Biochemist: What is the target, and where does the binder sit?

Structural biologist: It is a thioredoxin family protein from Thermoproteota, possibly just one domain. A nanobody is modelled against a site made mostly of loops. All structures and affinity comparisons here come from computation, not measurement.

Biochemist: The target sequence is: MARAIKLVLVTAKHLPQHRYFEKLAKELSSKLGVDLEIREEDYEFLSNYGQKDEFGMAWAPQLFVVLEDGSVKIVLSQLPIDATTLKIDLEKAKAEALENLKKLGVSIAE

The starting nanobody is: QVQLVETGGGLVQPGGSLRLSCTASGFTFSLFRMTWYRQAPGKQRELVAVIDTVGDRTNYTDSVRGRFTISRDNTKNMVYLQMNSLKPEDTAVYYCNVPNYTSWGQGTQVTVSS

Predicted complex (target, then binder):
């Protein structure tokens, strides 16, 4: 069992995916009953905790959860896309984020 | 329909320059990071360069760093690769792509002849 302390969204308003991640992060913050912290262009945080590309570079936006034990875990690093059409699926994004939280042992209110 | 069309390849002498272009259509181009890959005869396709969604952050494989520059123009749905100080080992077919996209364009041939 793992208790979530807060969500952290590393992003920037000029990024095209910002609005999608912000909407999702706010919905999850409400559903988990935890605060949402938004870090503007915090690439050090991304380098420490984020998913990275083939060059070892982290990208934004990415969404994280901070757990009671002080660990920081990825909740969502990419918006799910159809790999043949490149269309974004926001409902699948929410489902993946919730599934990742469940895998971390985070209780989710219904 | 997603399409990625590479142009700008050709035959060039060592030390020369070429500028590759990639025209994207059928998807919301500005939402995605873009990459250039290349494939030399008898070799596996290798990552050359990456650019973030807005063009602020880029990275390169070591063998091209300082010689190649990736850029993009989101108003034209274009990504570019400026290739300077070309070497025979840069000879390859060059492809642009979106990370995790499952299809490839025809690419554009770059040949650097001694």
């Amino acid at each position: 069992m793992a208790r979530a302390i807060k969500l952290v969204l590393v992003t920037a308003k000029h990024l095209p995916q910002h609005r999608y991640f912000e909407k999702l992060a706010k919905e999850l913050s409400s559903k988990l009953g935890v605060d949402l912290e938004i870090r503007e262009e915090d690439y050090e945080f991304l380098s420490n905790y984020g998913q990275k590309d083939e060059f070892g570079m982290a990208w934004a936006p990415q969404l994280f959860v901070v757990l009671e034990d002080g660990s920081v875990k990825i909740v969502l690093s990419q918006l799910p896309i159809d790999a043949t059409t490149l269309k974004i699926d926001l409902e699948k994004a929410k489902a993946e984020a919730l599934e990742n939280l469940k895998k971390l042992g985070v209780s989710i209110a219904e | 329909q997603v399409q990625l069309v590479e142009t700008g390849g050709g035959l060039v002498q060592p030390g020369g320059s070429l500028r590759l272009s990639c025209t994207a259509s059928g998807f919301t181009f500005s939402l995605f990071r873009m990459t250039w890959y290349r494939q030399a005869p008898g070799k596996q396709r290798e990552l050359v360069a990456v650019i973030d969604t807005v063009g602020d952050r880029t990275n390169y494989t070591d063998s091209v760093r300082g010689r190649f520059t990736i850029s993009r123009d989101n108003t034209k749905n274009m990504v570019y690769l400026q290739m300077n100080s070309l070497k025979p080992e840069d000879t390859a077919v060059y492809y642009c792509n979106v990370p995790n996209y499952t299809s490839w364009g025809q690419g554009t041939q770059v040949t650097v002849s001694s």

Numbering is sequential along each chain, without an antibody scheme. What touches what?

Structural biologist: The nanobody's CDR1 and CDR2 meet the target around H14 to Q17. CDR2 and nearby framework cover the target's E54 to W59, while CDR1 and CDR3 meet its I81 to I88 loop. Every substitution is in the nanobody, and each design is built on and compared with the current lead, initially this starting sequence.

Biochemist: Describe the change in predicted affinity from S30I with N100L.

Structural biologist: Predicted affinity falls sharply. S30 in CDR1 only grazes target P16, and N100 in CDR3 grazes target Q78 and A83. With larger, greasier side chains there, no reliable pose emerges, so contacts cannot explain the loss.

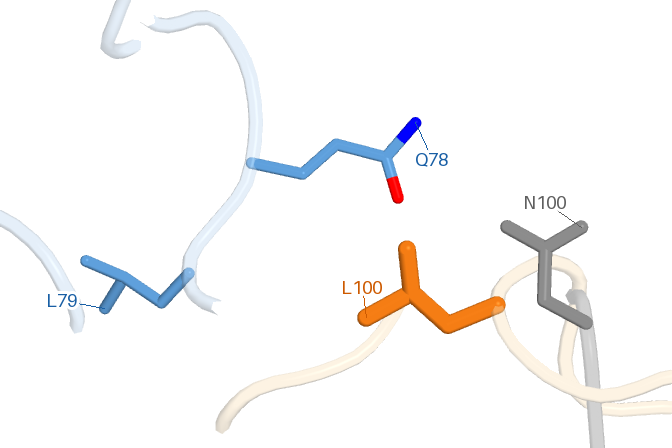
N100L near target Q78 and L79, with the old side chain gray, the new one orange and target residues blue. Dashes in these pictures mark polar contacts in a single prediction; the text goes by what most predictions agree on, which may be fewer bonds.

Biochemist: How does N100G alone compare with the current lead?

Structural biologist: It is predicted to outperform it and becomes the current lead. Glycine only brushes target I81 and A83, so added packing is an unlikely cause. Removing the side chain may relieve crowding or let CDR3 bend more comfortably.

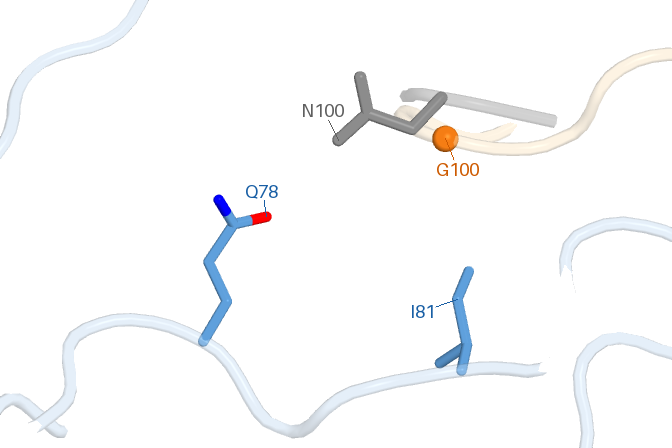
N100G near target Q78 and I81.

Biochemist: Is F27Y with F32M a gain-of-affinity pair?

Structural biologist: No, predicted affinity drops. In CDR1, Y27 keeps target L86 and adds K87, but M32 holds only target I81, where phenylalanine also reached L86. Nanobody T102 loses its hydrogen bonds to target A83. A flexible methionine may fill this hydrophobic patch less well than a ring, though the pair hides which substitution matters.

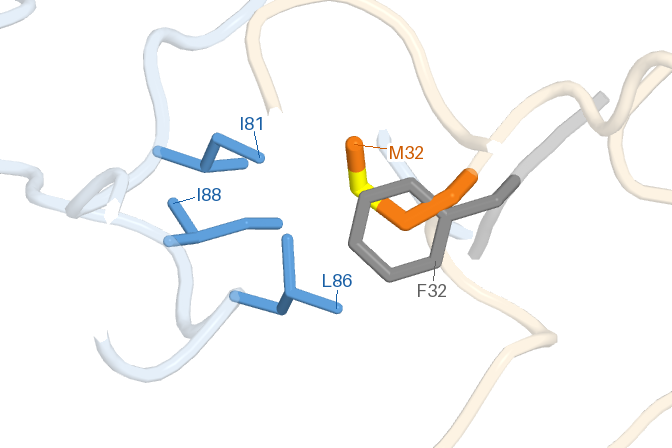
F32M near target I81, L86 and I88.

Biochemist: What do V54M and Y101I do to affinity?

Structural biologist: The prediction is a steep fall. M54 in CDR2 keeps valine's contacts with target H14 and P16. I101 in CDR3 trades target T84 and L86 for I81, while nanobody F32 and V98 lose L86 and V2 loses target T85. That disrupted packing seems to outweigh a new salt bridge from nanobody R33 to target D53.

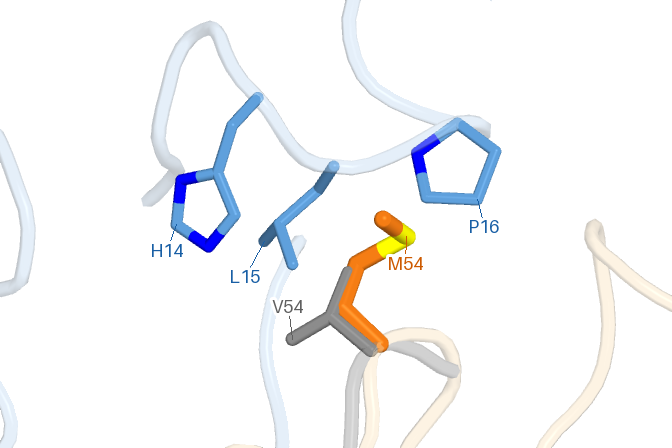
V54M near target H14, L15 and P16.

Biochemist: How does V50F with P99W compare?

Structural biologist: It falls short in predicted affinity. F50 in CDR2 meets target F55, as valine does. P99 in CDR3 only skims target I81, whereas tryptophan lies against target W59 and Q78. Nanobody Y101 gains target A83, but T102 loses its hydrogen bonds there, so the bulk may shift CDR3.

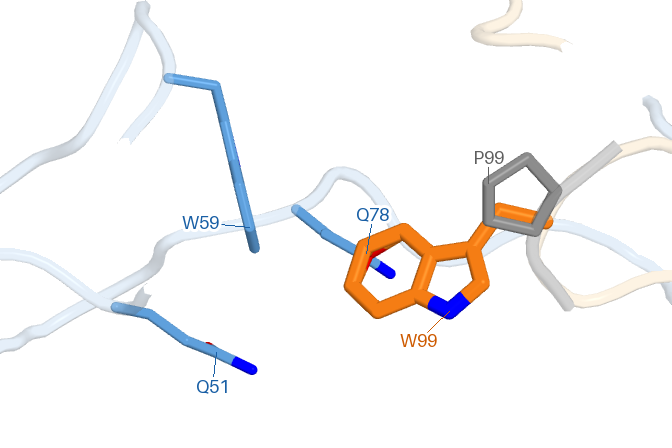
P99W near target Q51, W59 and Q78.

Biochemist: Do R57W and Y101K improve affinity?

Structural biologist: No, predicted affinity is far lower, with no dependable pose. R57 in CDR2 normally rests on target Y43 and M57, and Y101 on target T84 and L86. A rigid ring replacing arginine, or a charge beside leucine, could each be responsible.

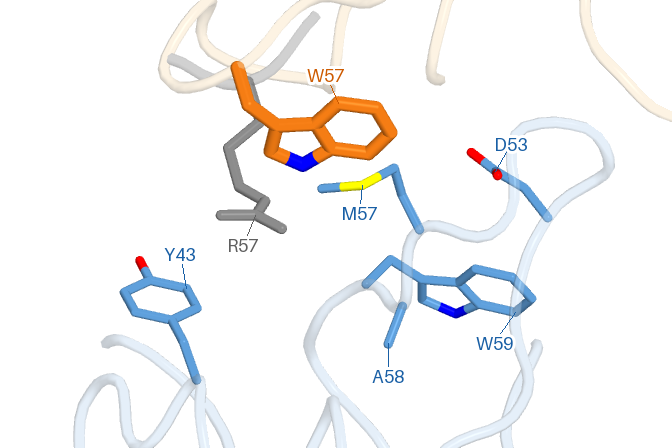
R57W near target Y43, M57 and W59.

Biochemist: Describe the effect of S30Y.

Structural biologist: Predicted affinity holds steady, and the current lead stays. Tyrosine presses against target P16, which serine only grazes, but nanobody V54 loses that proline. One contact appears simply to replace another.

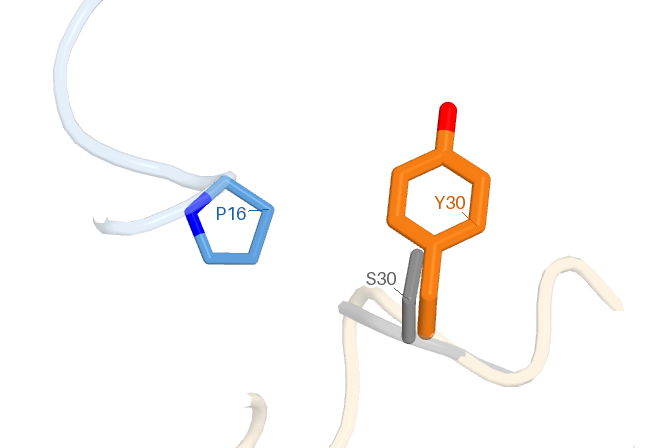
S30Y near target P16.

Biochemist: How does R33F with R57Y measure up?

Structural biologist: Its predicted affinity falls far short. In the current lead, R33 in CDR1 lies against target W59, and R57 against target Y43 and M57. Aromatic rings might seem suitable partners, but this design has no convincing pose, leaving the cause open.

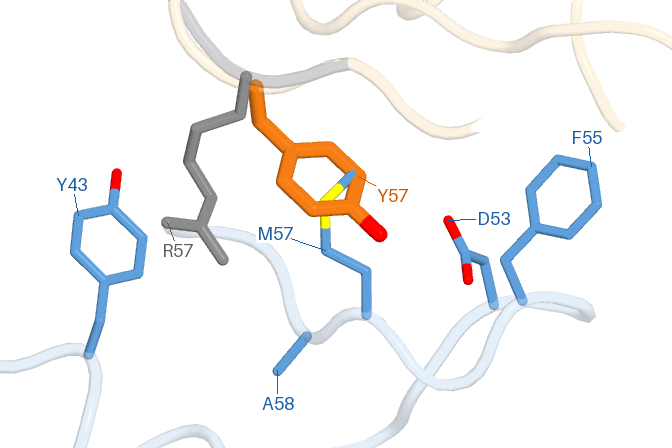
R57Y, with the variant laid onto the earlier design's pose, near target Y43, F55 and M57.

Biochemist: Is F27S a gain-of-affinity substitution?

Structural biologist: No, it reduces predicted affinity. Phenylalanine covers target L86, while serine scarcely reaches it or T85. Nanobody Q1 and V2 pick up target T84, and Y101 gains target A83, but T102 loses its hydrogen bonds to A83. The ring probably both buries the leucine and steadies this edge of the interface.

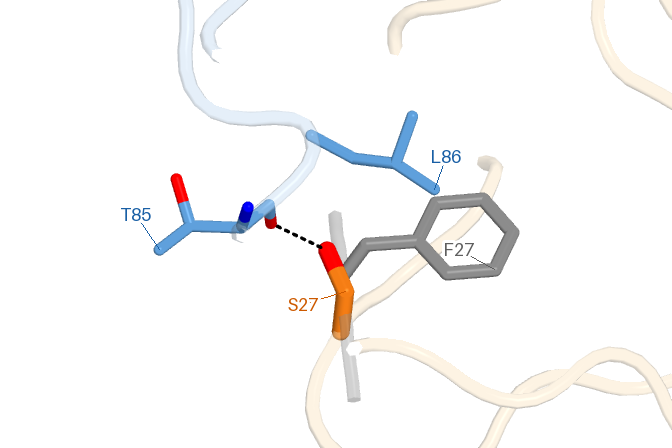
F27S near target T85 and L86.

Biochemist: What follows from S30A with R57Q?

Structural biologist: Predicted affinity falls. A30 stays marginal to target P16, like serine. Q57 only brushes target Y43 and A58, giving up arginine's packing against Y43 and M57. The shorter, neutral side chain is the likelier cause, though it is not isolated.

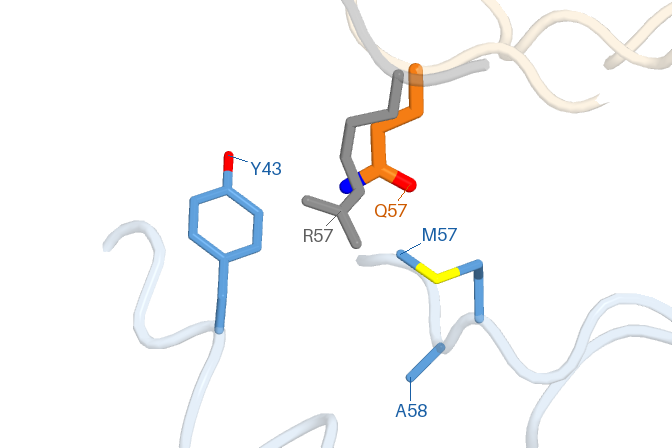
R57Q near target Y43, M57 and A58.

Biochemist: How does F32W with Y101D compare?

Structural biologist: It trails the current lead by a wide predicted margin, without a trustworthy pose. Both original rings touch target L86, with F32 also on target I81 and Y101 on target T84. Tryptophan may crowd that patch, and aspartate would be costly to bury there.

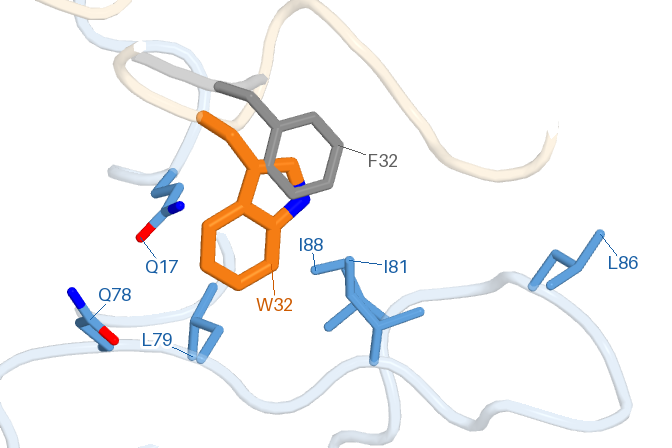
F32W near target I81, L86 and I88.

Biochemist: Are R33K and Y101L a gain?

Structural biologist: No, predicted affinity declines. L101 keeps tyrosine's contacts with target T84 and L86. K33 leaves target W59 and only skirts the acidic D53 and E54. Keeping the charge does not preserve arginine's packing, although leucine's different shape could also contribute.

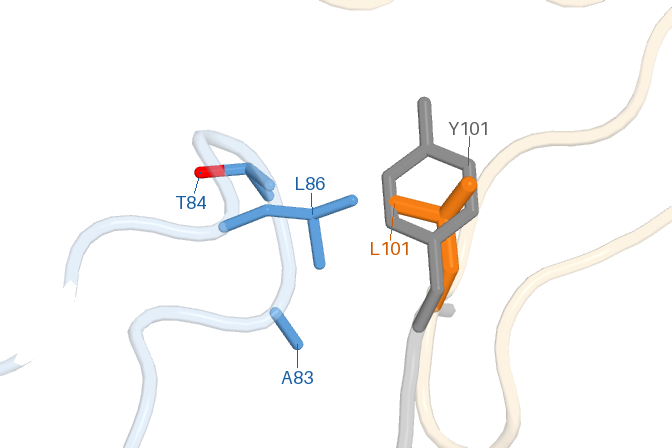
Y101L near target A83, T84 and L86.

Biochemist: Describe the change from L31I with V54S.

Structural biologist: Predicted affinity goes down. I31 in CDR1 preserves leucine's packing on target P16 and I88, and the backbone hydrogen bond to target Q17. S54 largely loses valine's hold on target H14 and P16, suggesting that this spot prefers a nonpolar side chain.

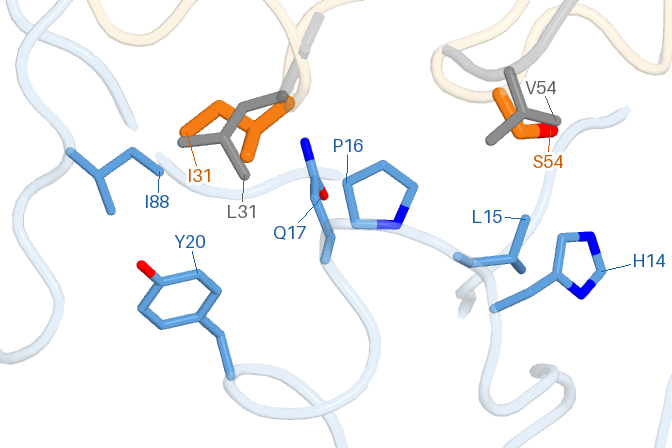
L31I and V54S near target H14, P16, Q17 and I88.

Biochemist: How does Y101F compare with the current lead?

Structural biologist: It matches it closely in predicted affinity and is not carried forward. The ring still sits on target T84 and L86, although nanobody L31 loses target I88. Tyrosine's hydroxyl appears dispensable.

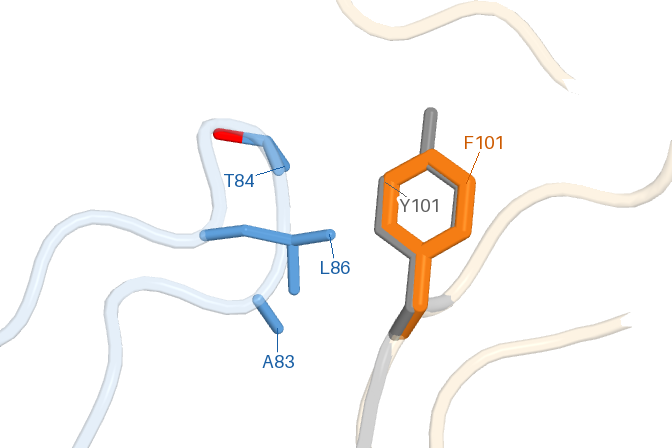
Y101F near target A83, T84 and L86.

Biochemist: Does F27W with P99I raise affinity?

Structural biologist: No, the prediction is weaker binding. W27 adds target I81 to L86, while I99 grazes target Q78 instead of I81. Nanobody F32 swaps target L86 for I88, V98 loses L86, and V2 loses target T85. The larger ring may displace its neighbours, or CDR3 may miss proline's rigidity. A salt bridge from nanobody R33 to target D53 again fails to compensate.

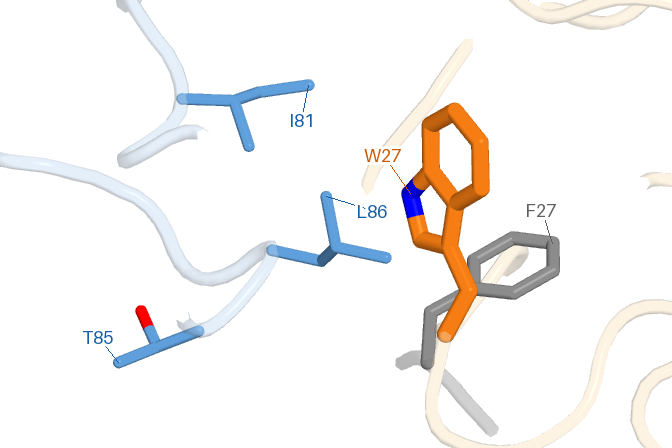
F27W near target I81, T85 and L86.

Biochemist: What is the effect of F27Y with T58V?

Structural biologist: Predicted affinity is essentially unchanged, so the current lead stays. Y27 covers target L86 as phenylalanine does, and position 58 in CDR2 remains peripheral to target M57. Tyrosine seems tolerated, which points toward F32M in the earlier loss.

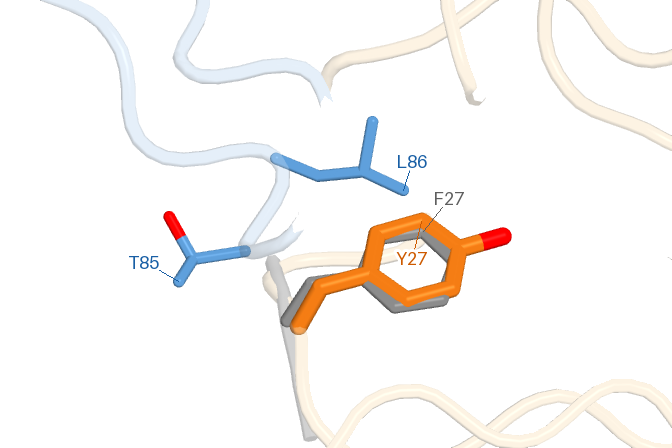
F27Y near target T85 and L86.

Biochemist: How does F27I with Y101V compare?

Structural biologist: It is predicted to bind far more weakly, and its pose is uncertain. Both rings on target L86 give way to smaller side chains that branch near the backbone. These may fit poorly around the leucine, but neither can be blamed alone.

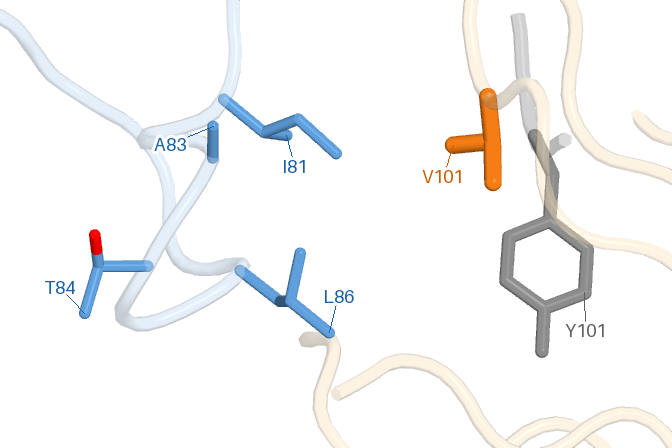
Y101V near target I81, A83, T84 and L86.

Biochemist: Is R33N with D52N a gain-of-affinity pair?

Structural biologist: Yes, predicted affinity improves, and this becomes the current lead. N33 mostly withdraws from target W59, while N52 in CDR2 settles against it, where aspartate had no steady contact. Nanobody V50 and R57 also reach W59, and Y101 gains target A83, although V54 loses target P16 and R57 loses target M57. Removing the long arginine and a nearby negative charge may let CDR2 close around the tryptophan, but the credit belongs to the pair.

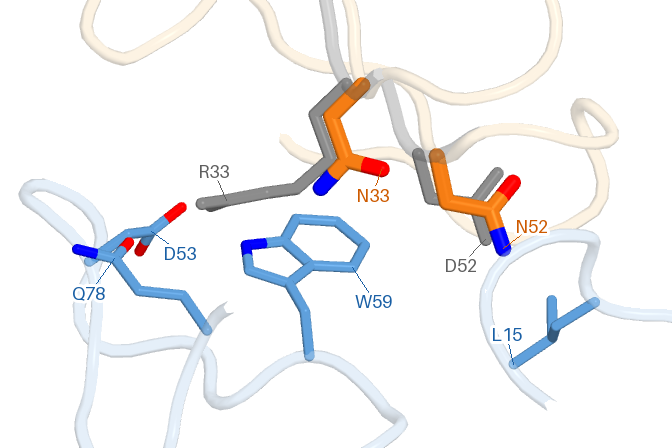
R33N and D52N near target L15, D53, W59 and Q78.

Biochemist: Describe the change from D56E with Y101S.

Structural biologist: Predicted affinity rises, making this the current lead. E56 in CDR2 keeps aspartate's hydrogen bond to target H14 and also packs against it, despite the like charge of target E41 nearby. S101 gives up target A83 and T84 but keeps L86, and nanobody S103 now hydrogen-bonds to the T84 backbone. Nanobody V54 regains target P16, while T61 loses target F55. Glutamate's reach and a closer approach by CDR3 could both help, though their effects are not separated.

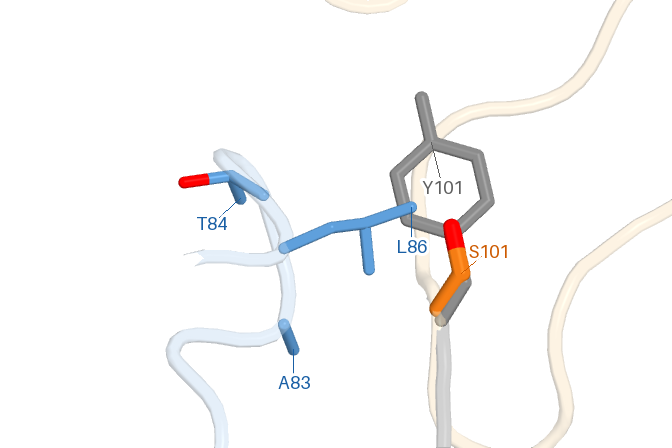
Y101S near target A83, T84 and L86.

Biochemist: Which design is best overall?

Structural biologist: That last one, carrying R33N, D52N, D56E, N100G and Y101S. Its interface is confidently modelled, and its predicted affinity is far above that of the start.

Its sequence is: QVQLVETGGGLVQPGGSLRLSCTASGFTFSLFNMTWYRQAPGKQRELVAVINTVGERTNYTDSVRGRFTISRDNTKNMVYLQMNSLKPEDTAVYYCNVPGSTSWGQGTQVTVSS

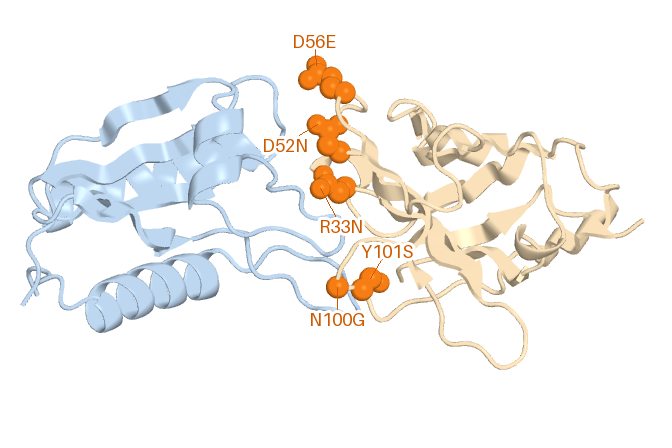
The final complex, with the target pale blue, the nanobody pale orange and side chains that differ from the start as orange spheres.

Biochemist: What does this target want from a binder?

Structural biologist: The predictions favor hydrophobic cover for target L86 and I81, with phenylalanine or tyrosine at nanobody position 27 and phenylalanine at 32, supported by V2 and V98. In CDR3 they favor glycine at 100, with T102 and S103 hydrogen-bonding to the backbone of target A83 and T84. Position 101 need not be aromatic, since serine serves alongside E56.

Around target H14 and P16, they favor nonpolar L31 and V54, with E56 bonding to the histidine. Target F55 is covered by nanobody L47, V50 and N59. For target W59, they favor the neutral N33 and N52 pair, with the long R57 also reaching target Y43 and M57.

They disfavor serine at 27. With less certainty, because the substitutions come in pairs, they also disfavor replacing F32, R57 or P99, serine at 54, and charged or branched aliphatic side chains at 101. Extra bulk or a new salt bridge is not expected to pay when it disturbs the packing on target L86 or the hydrogen bonds to target A83.